# Side-chain replacements in a minibinder against a Listeria iron-sulfur cluster biosynthesis protein

A lone cysteine sits in a loop of the target, an iron-sulfur cluster biosynthesis family protein from Listeria. That leucine-bearing loop and a nearby helix with two tyrosines form much of the site for a 74-residue minibinder. All structures and binding effects described here come from computation, not experiment.

Target sequence: MQITITKDAQTRILKYADSSSKIILNFDDGVGELSHSPASCSLDLHFELVITSQTANFEDYNAEIETTIGTFYAKPYSLKYLDQNNTIKVGTSGALTLSGEYAGVIDGNLTVRDLHE

Starting binder: GKSVKEILKEILSNLRDSDDVEEIIKYLDELYEEYEGNEEVVDIIEEIKEELLDPNGDVNKIFRLFLKLVRAAQ

Folding the sequences together gives this model.
């Protein structure tokens, strides 16, 4: 399983990340430490990129995905929502878009959350 | 009866835990009754059930259709 990230999308993501950062593809379904978003108040299932310290340890996020900019981490079961070959690009709206080779658009508004703060 | 949100949460939980296909179908049928007349939602529900019951069914397709269902039903 892999994610190809277009150059313009890489620029967006790497605005918040450096060589000491860990990047997590979080399926926010209300499960896991990083899923403390308002999704628990409504059922709004979405993906997001969480950028955090390389030393951060989130037990539920131990699956690895190879990408153009290095390894992303994820909850193992959330990989079932992805294809074998996926893409992150900047869509026509200006938002990051996560797509799969068979699925098409998986998430048309892939947000980036910076947890260094 | 359970609300739409509660039914969707039950399906989500069953998909996450790789649980009982028959239980997923039960909740999909409950949701179908709520959305009779909504062709978009009903068509997605039927597609998920067909894939679940197909011995050659694609697990990833089921998960992706469920995301589509959640978005269409709200």
């Amino acid at each position: 399983m892999q994610i190809t990230i277009t150059k313009d999308a890489q620029t967006r993501i790497l605005k918040y990340a450096d060589s000491s950062s860990k990047i997590i593809l979080n399926f926010d379904d209300g499960v896991g430490e990083l899923s403390h978003s308002p999704a628990s108040c409504s059922l709004d299932l979405h993906f997001e990129l969480v950028i955090t310290s390389q030393t951060a340890n989130f037990e539920d996020y131990n699956a690895e995905i190879e990408t153009t900019i290095g390894t992303f981490y994820a909850k193992p079961y959330s990989l079932k929502y992805l294809d074998q070959n996926n893409t992150i690009k900047v869509g026509t709206s200006g938002a990051l878009t996560l797509s799969g080779e068979y699925a098409g658009v998986i998430d048309g508004n892939l947000t980036v959350r910076d947890l260094h703060e | 009866g359970k609300s739409v949100k509660e039914i969707l949460k039950e399906i989500l939980s069953n998909l996450r835990d790789s649980d009982d296909v028959e239980e997923i179908i039960k909740y999909l049928d409950e949701l179908y009754e709520e959305y009779e007349g909504n062709e978009e939602v009903v068509d997605i529900i039927e597609e998920i059930k067909e894939e679940l019951l197909d011995p050659n069914g694609d697990v990833n397709k089921i998960f992706r259709l469920f995301l589509k269902l959640v978005r269409a039903a709200q």

The binder faces the site with helices 1 and 4. Each variant is built from and compared with the reference, the best design so far.

## Arg64Asn

Replacing Arg64 in helix 4 with asparagine gives a predicted gain in binding. Arginine forms a salt bridge with target Asp83 and rests against target Ala103; asparagine keeps only the Ala103 contact. Binder Val70 also leaves target Leu43. The salt bridge is evidently dispensable, although these losses do not explain the improvement. Asn64 is carried forward.

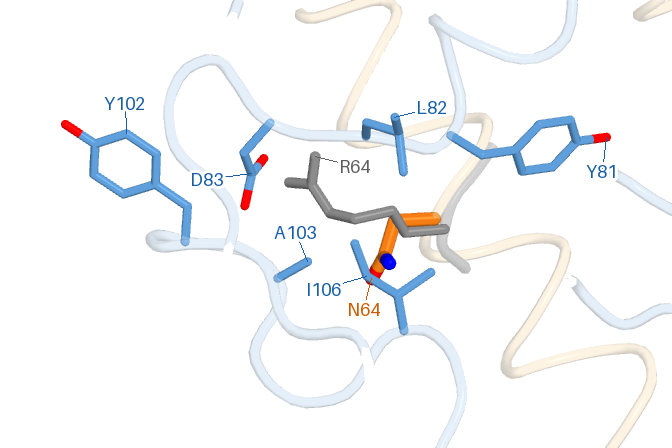
Arg64Asn near target Asp83 and Ala103, with the old side chain gray, the new one orange and target residues blue. These views use one predicted model apiece and draw its polar contacts as dashes; some don't hold up in repeat predictions, and the text doesn't count them.

## Leu8Glu

Glutamate at position 8 in helix 1 brings a large predicted loss. The original leucine only grazes target Leu43, yet the variant has no reliable pose. Leu8 may support the binder's own helical packing, which a charged group would disturb.

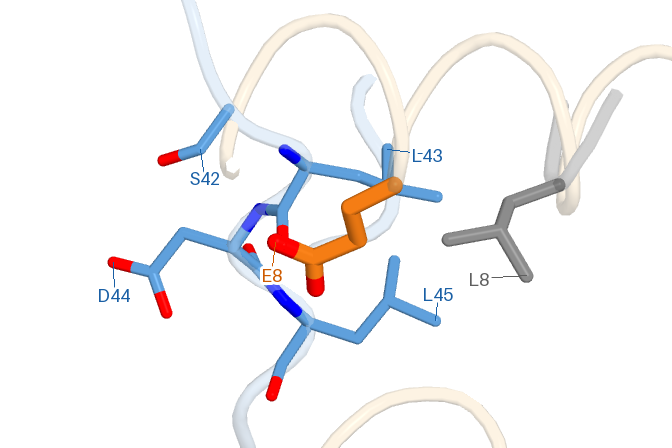
Leu8Glu, with the variant laid onto the earlier pose beside target Leu43 and Leu45.

## Leu8Ala

With alanine at the same position, the predicted loss is again large and the complex cannot be modelled with confidence. Alanine is uncharged and suits helices, so charge alone cannot account for both results. The position probably needs leucine's nonpolar bulk.

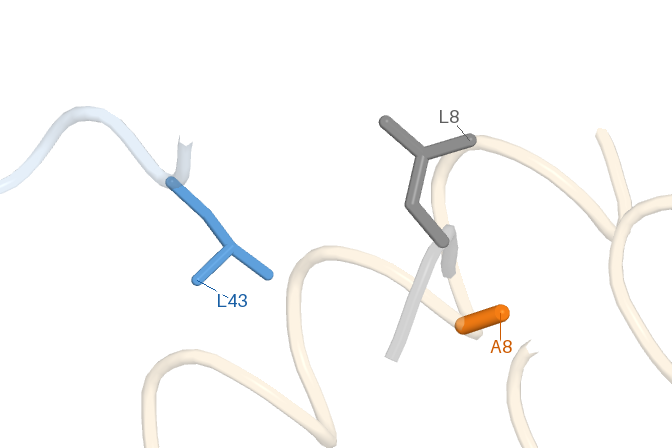
Leu8Ala beside target Leu43.

## Phe63Ala and Asn64Gln

Together, these helix 4 replacements produce a predicted gain. Ala63 touches target Lys80 and Tyr81, as phenylalanine does. Gln64, one methylene longer than asparagine, keeps target Ala103, adds contact with Tyr81, and hydrogen-bonds to the Tyr81 backbone and target Asp83. Target Lys80 also gains a hydrogen bond from the backbone of binder Leu15 and contact with binder Asn60.

Glutamine's reach is a plausible benefit, but this variant cannot separate the two replacements. Both enter the reference.

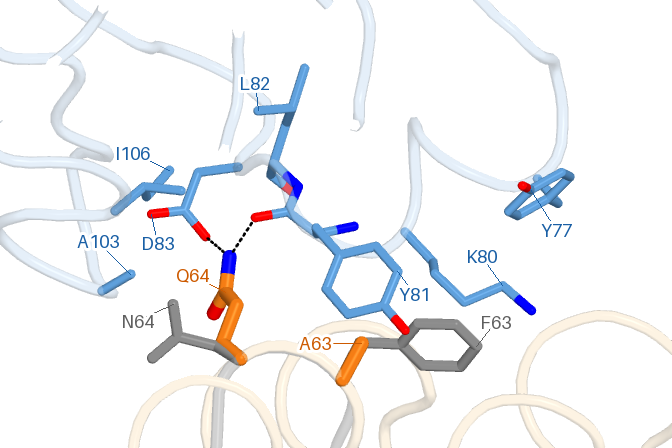
Phe63Ala and Asn64Gln near target Lys80, Tyr81, Asp83 and Ala103.

## Leu12Asn

A large predicted loss follows when Leu12 in helix 1 becomes asparagine. Leucine lies against target Phe27, Asp29 and Leu45. Asparagine keeps Leu45 and hydrogen-bonds to Asp29 and target Tyr81, but loses Phe27. Binder Lys5 and Asn60 also give up hydrogen bonds to the target backbone. The new polar bonds apparently cannot repay the loss of nonpolar packing.

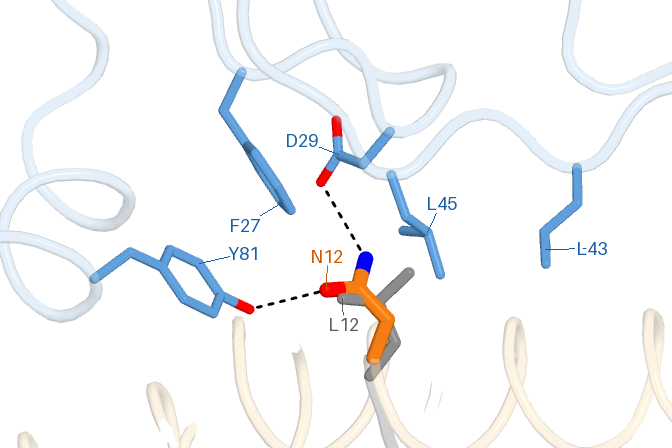
Leu12Asn among target Phe27, Asp29, Leu45 and Tyr81.

## Leu67Ile

Exchanging Leu67 in helix 4 for its isomer isoleucine causes a large predicted loss. Leucine reaches target Phe27, Leu45 and Tyr81, whereas isoleucine retains only Tyr81, and binder Phe66 now meets Leu45. Isoleucine branches closer to the backbone, which probably fits this hydrophobic patch poorly despite the identical size.

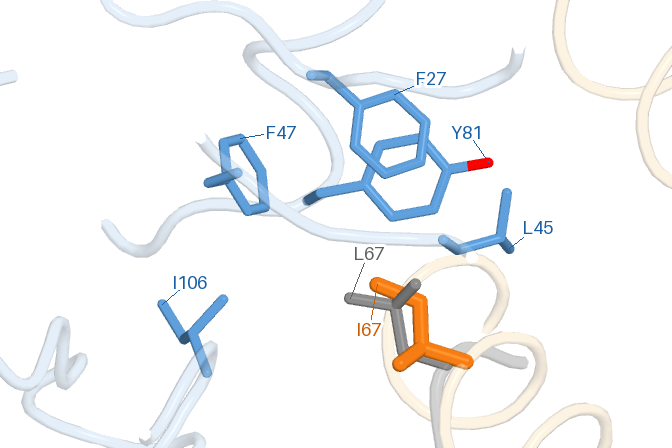
Leu67Ile facing target Phe27, Leu45 and Tyr81.

## Gln64Arg and Leu67Met

This pair registers as a predicted loss. Arg64 restores the salt bridge to target Asp83 but gives up glutamine's contact and backbone hydrogen bond with target Tyr81. Flexible Met67 keeps Tyr81 and target Leu45 but misses target Phe27. Either change could be responsible.

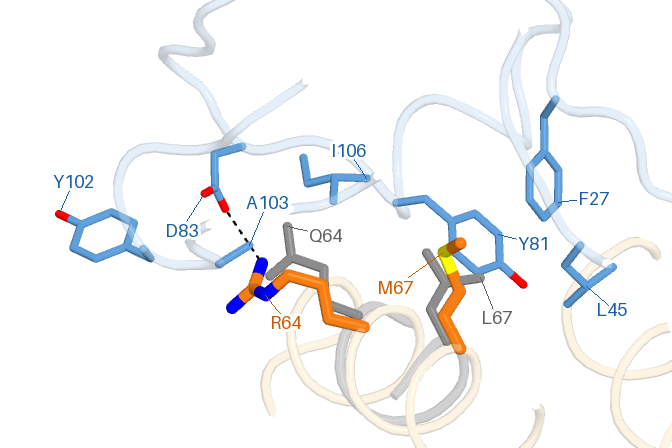
Gln64Arg and Leu67Met near target Phe27, Leu45, Tyr81 and Asp83.

## Gln74Ile

Isoleucine in place of the terminal Gln74 yields a predicted loss. Glutamine touches target Ser42 and Leu43 and hydrogen-bonds to the Leu43 backbone. Isoleucine still touches Leu43, but its side chain cannot hydrogen-bond, and binder Lys5 loses its bond to the target Ser40 backbone. A polar tip seems useful for holding this edge of the loop.

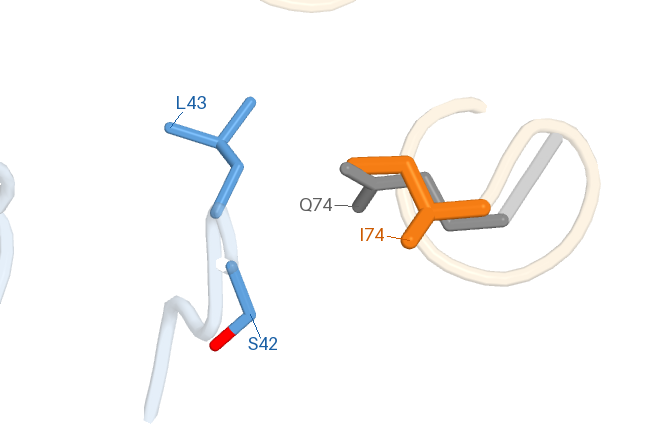
Gln74Ile beside target Ser42 and Leu43.

## Lys68Leu

The predicted loss is large when Lys68 in helix 4 becomes leucine. Lysine merely brushes target Ala103, and no dependable pose emerges for the variant. So slight a contact does not explain the result; the binder may need a charged or polar surface here.

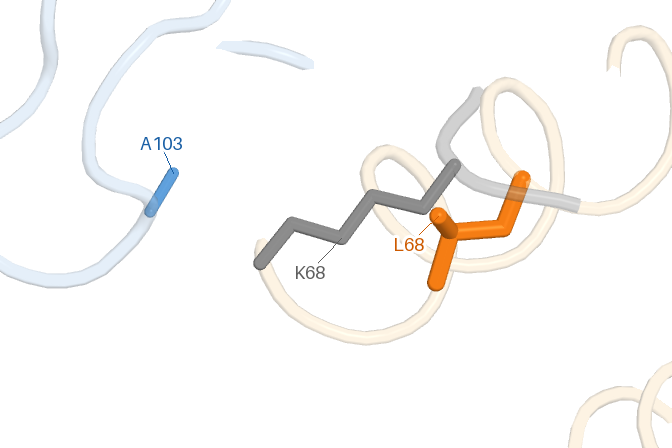
Lys68Leu near target Ala103.

## Lys9Asp and Leu67Phe

Combining Lys9Asp in helix 1 with Leu67Phe leads to a large predicted loss. The binder adopts a different pose. Position 9 leaves target Leu43, and its aspartate hydrogen-bonds to target Ser19 while lying close to the like charge of target Asp18. Phe67 abandons target Phe27, Leu45 and Tyr81 for target Leu14, Ile69 and Gly70. The charge reversal, the bulky ring or both may disfavor the original site.

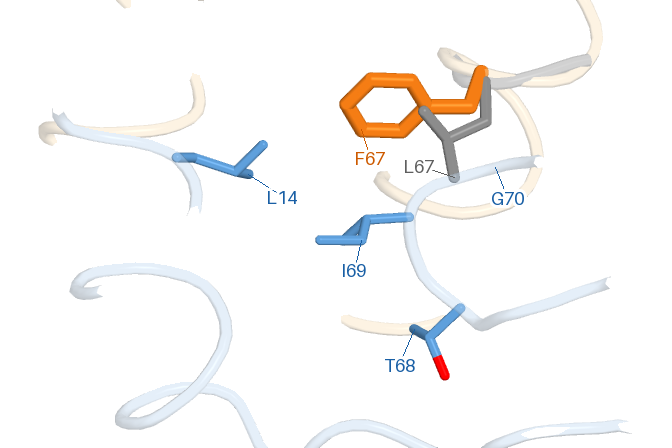
Leu67Phe, with the old binder laid onto the new pose near target Leu14, Ile69 and Gly70.

## Leu67Val

Valine at position 67 also incurs a large predicted loss. Where leucine spans target Phe27, Leu45 and Tyr81, this variant has no trustworthy placement at all. Valine shares isoleucine's early branch and is shorter still, reinforcing the inference that reach and shape both matter.

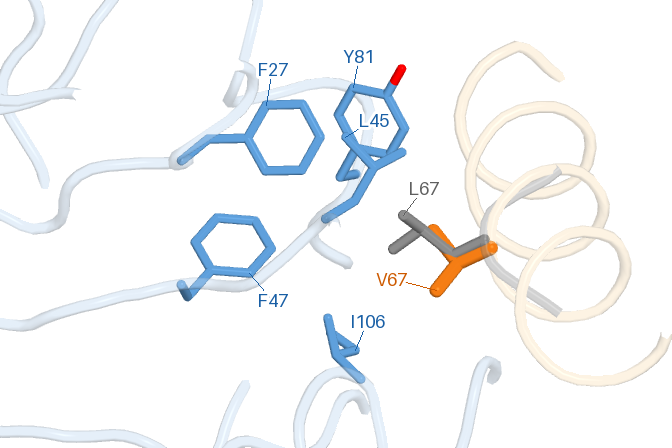
Leu67Val, with the variant laid onto the earlier pose near target Phe27, Leu45 and Tyr81.

## Lys5Val

Changing Lys5 in helix 1 to valine delivers a predicted gain. Valine keeps the contacts with target Cys41 and Ser42 but surrenders the hydrogen bond to the target Ser40 backbone. Binder Lys9 now bonds to the backbone of target Ala39, while binder Gln74 leaves Ser42. A compact nonpolar group may sit more comfortably against the cysteine, with Lys9 supplying the polar link. Val5 joins the reference.

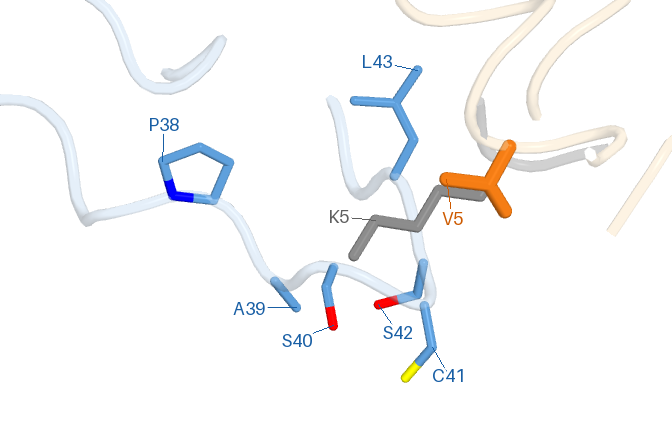
Lys5Val beside target Ala39, Ser40, Cys41 and Ser42.

## Leu12Gln and Leu53Lys

These two replacements result in a predicted loss. In the current reference, Leu12 touches target Leu43 and Leu45; glutamine keeps Leu45 and trades Leu43 for a hydrogen bond to target Asp29. Position 53, in helix 3, has no persistent target contact with either side chain. The trade at position 12 resembles the asparagine case, but an effect of Lys53 on the binder's fold cannot be excluded.

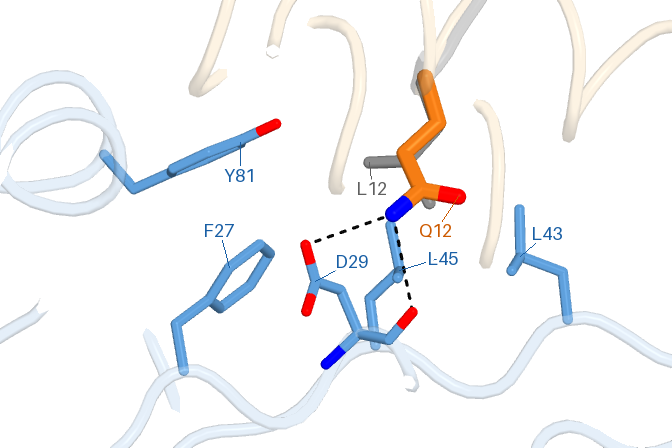
Leu12Gln among target Asp29, Leu43 and Leu45.

## Val59Ile and Asn60Ala

A large predicted loss accompanies this pair in helix 4. Position 59 only skims target Lys80 as either valine or isoleucine. Asn60 hydrogen-bonds to the backbone of target Lys80 and Leu82, which alanine's methyl group cannot do. The pose shifts, separating binder Lys9 from target Ala39, and binder Leu12 and Gln74 lose their packing against target Leu43. Removal of the asparagine anchor is the likelier cause, though it is not tested alone.

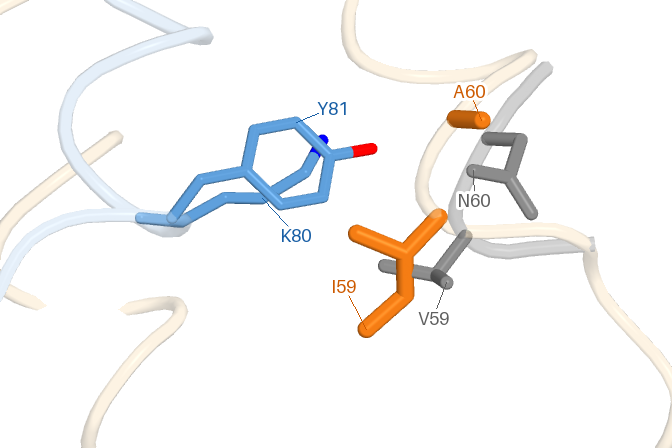
Val59Ile and Asn60Ala, with the old binder laid onto the new pose near target Lys80 and Tyr81.

## Leu8Gln

Glutamine at position 8 gives a large predicted loss. Leucine's light touch on target Leu43 again gives way to an uncertain pose. A neutral side chain of similar size is insufficient, which fits a need for hydrophobic packing within the binder.

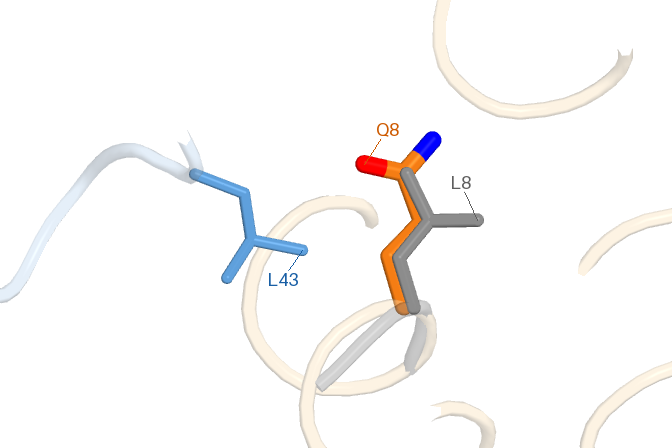
Leu8Gln beside target Leu43.

## Ala63Phe

Returning phenylalanine to position 63 produces a predicted gain. Both side chains contact target Lys80 and Tyr81, but the ring probably covers more of their surface, enough to outweigh the lost bond between the binder's Leu15 backbone and Lys80. This suggests that Gln64 drove the earlier gain of the pair, although position 5 has since changed. Phe63 is carried forward.

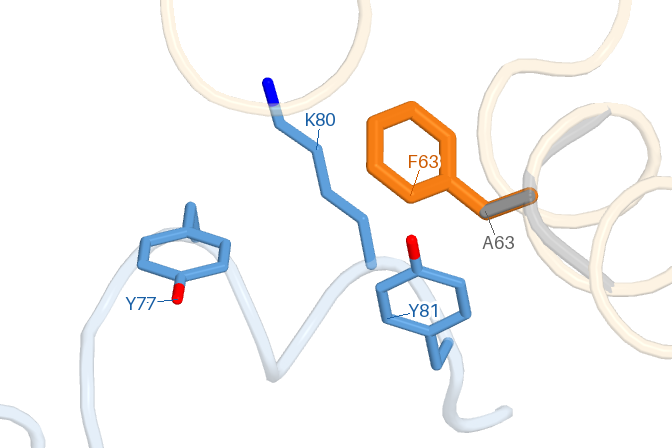
Ala63Phe facing target Tyr77, Lys80 and Tyr81.

## Leu8Ile and Arg16Lys

Although both helix 1 replacements are conservative, they bring a large predicted loss. In the reference, Leu8 grazes target Leu43 and Arg16 lies against target Val31 and Tyr77; the variant has no credible pose. Isoleucine alters the branching, and lysine lacks arginine's flat guanidinium group. Earlier results make position 8 suspect without clearing position 16.

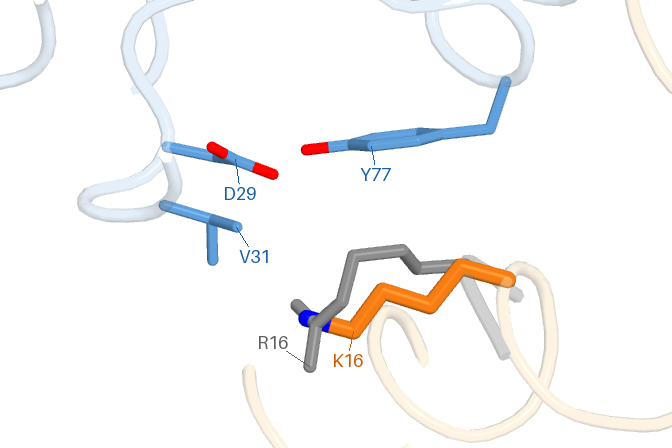
Arg16Lys, with the variant laid onto the earlier pose near target Asp29, Val31 and Tyr77.

## Leu12Lys

Lysine at position 12 comes out as a predicted loss. It hydrogen-bonds to the backbone of target Asp29 but forfeits leucine's contacts with target Leu43 and Leu45, and binder Arg16 leaves target Val31. Even beside an acidic residue, nonpolar packing appears more valuable than a positive charge.

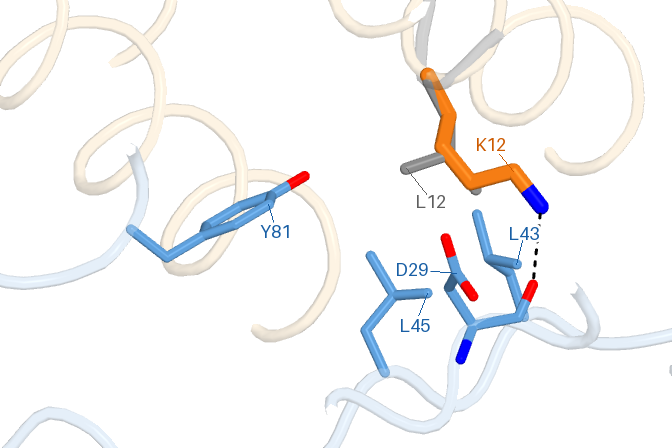
Leu12Lys among target Asp29, Leu43 and Leu45.

## Val5Met and Leu12Asp

For this combination the predicted loss is large. Met5 keeps target Cys41 and exchanges target Ser42 for Leu43. Asp12 loses target Leu43 and Leu45 and places its negative charge near target Asp29. Repulsion added to lost packing would fit the other position 12 variants, although methionine's share is unknown.

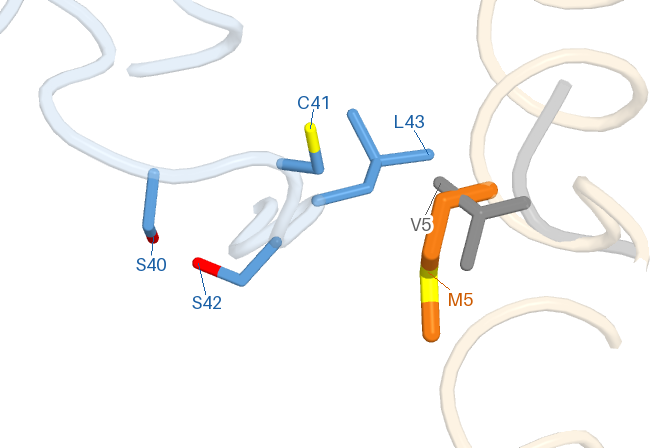
Val5Met beside target Ser40, Cys41, Ser42 and Leu43.

## The resulting design

The best design overall is the reference established by Ala63Phe. It differs from the start only by Lys5Val and Arg64Gln, yet shows a large predicted gain and a confidently modelled interface.

Final binder: GKSVVEILKEILSNLRDSDDVEEIIKYLDELYEEYEGNEEVVDIIEEIKEELLDPNGDVNKIFQLFLKLVRAAQ

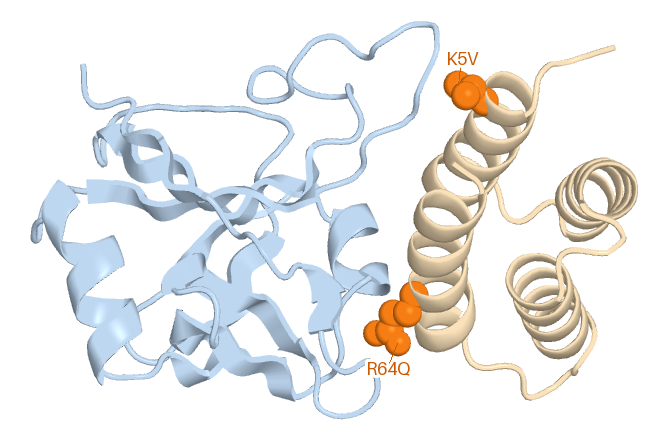
The final complex, with the target pale blue, the binder pale orange and side chains that differ from the start as orange spheres.

## What the target favors

The predictions favor a hydrophobic center with closely fitted side chains. Binder Leu12 covers target Leu43 and Leu45, Leu67 bridges target Leu45 and Tyr81, and Phe63 is preferred to alanine against target Lys80 and Tyr81. Binder Val70 adds to this center, though it is never varied.

Around it, the models favor neutral amides that reach the target backbone: binder Asn60 to Lys80 and Leu82, Gln64 to Tyr81 and Leu82, and Gln74 to Leu43. Gln64 also bonds to target Asp83, where a salt bridge appears unnecessary. Beside target Cys41, valine is preferred to lysine at binder position 5. Binder Lys9, Arg16 and Arg71 complete the rim, but their individual contributions are untested.

The predictions argue against polar or charged residues at binder position 12, even when they add hydrogen bonds, against early-branching side chains at 67, and against isoleucine at 74. They also favor keeping binder Leu8 and Lys68, whose replacement is costly despite how little either touches the target.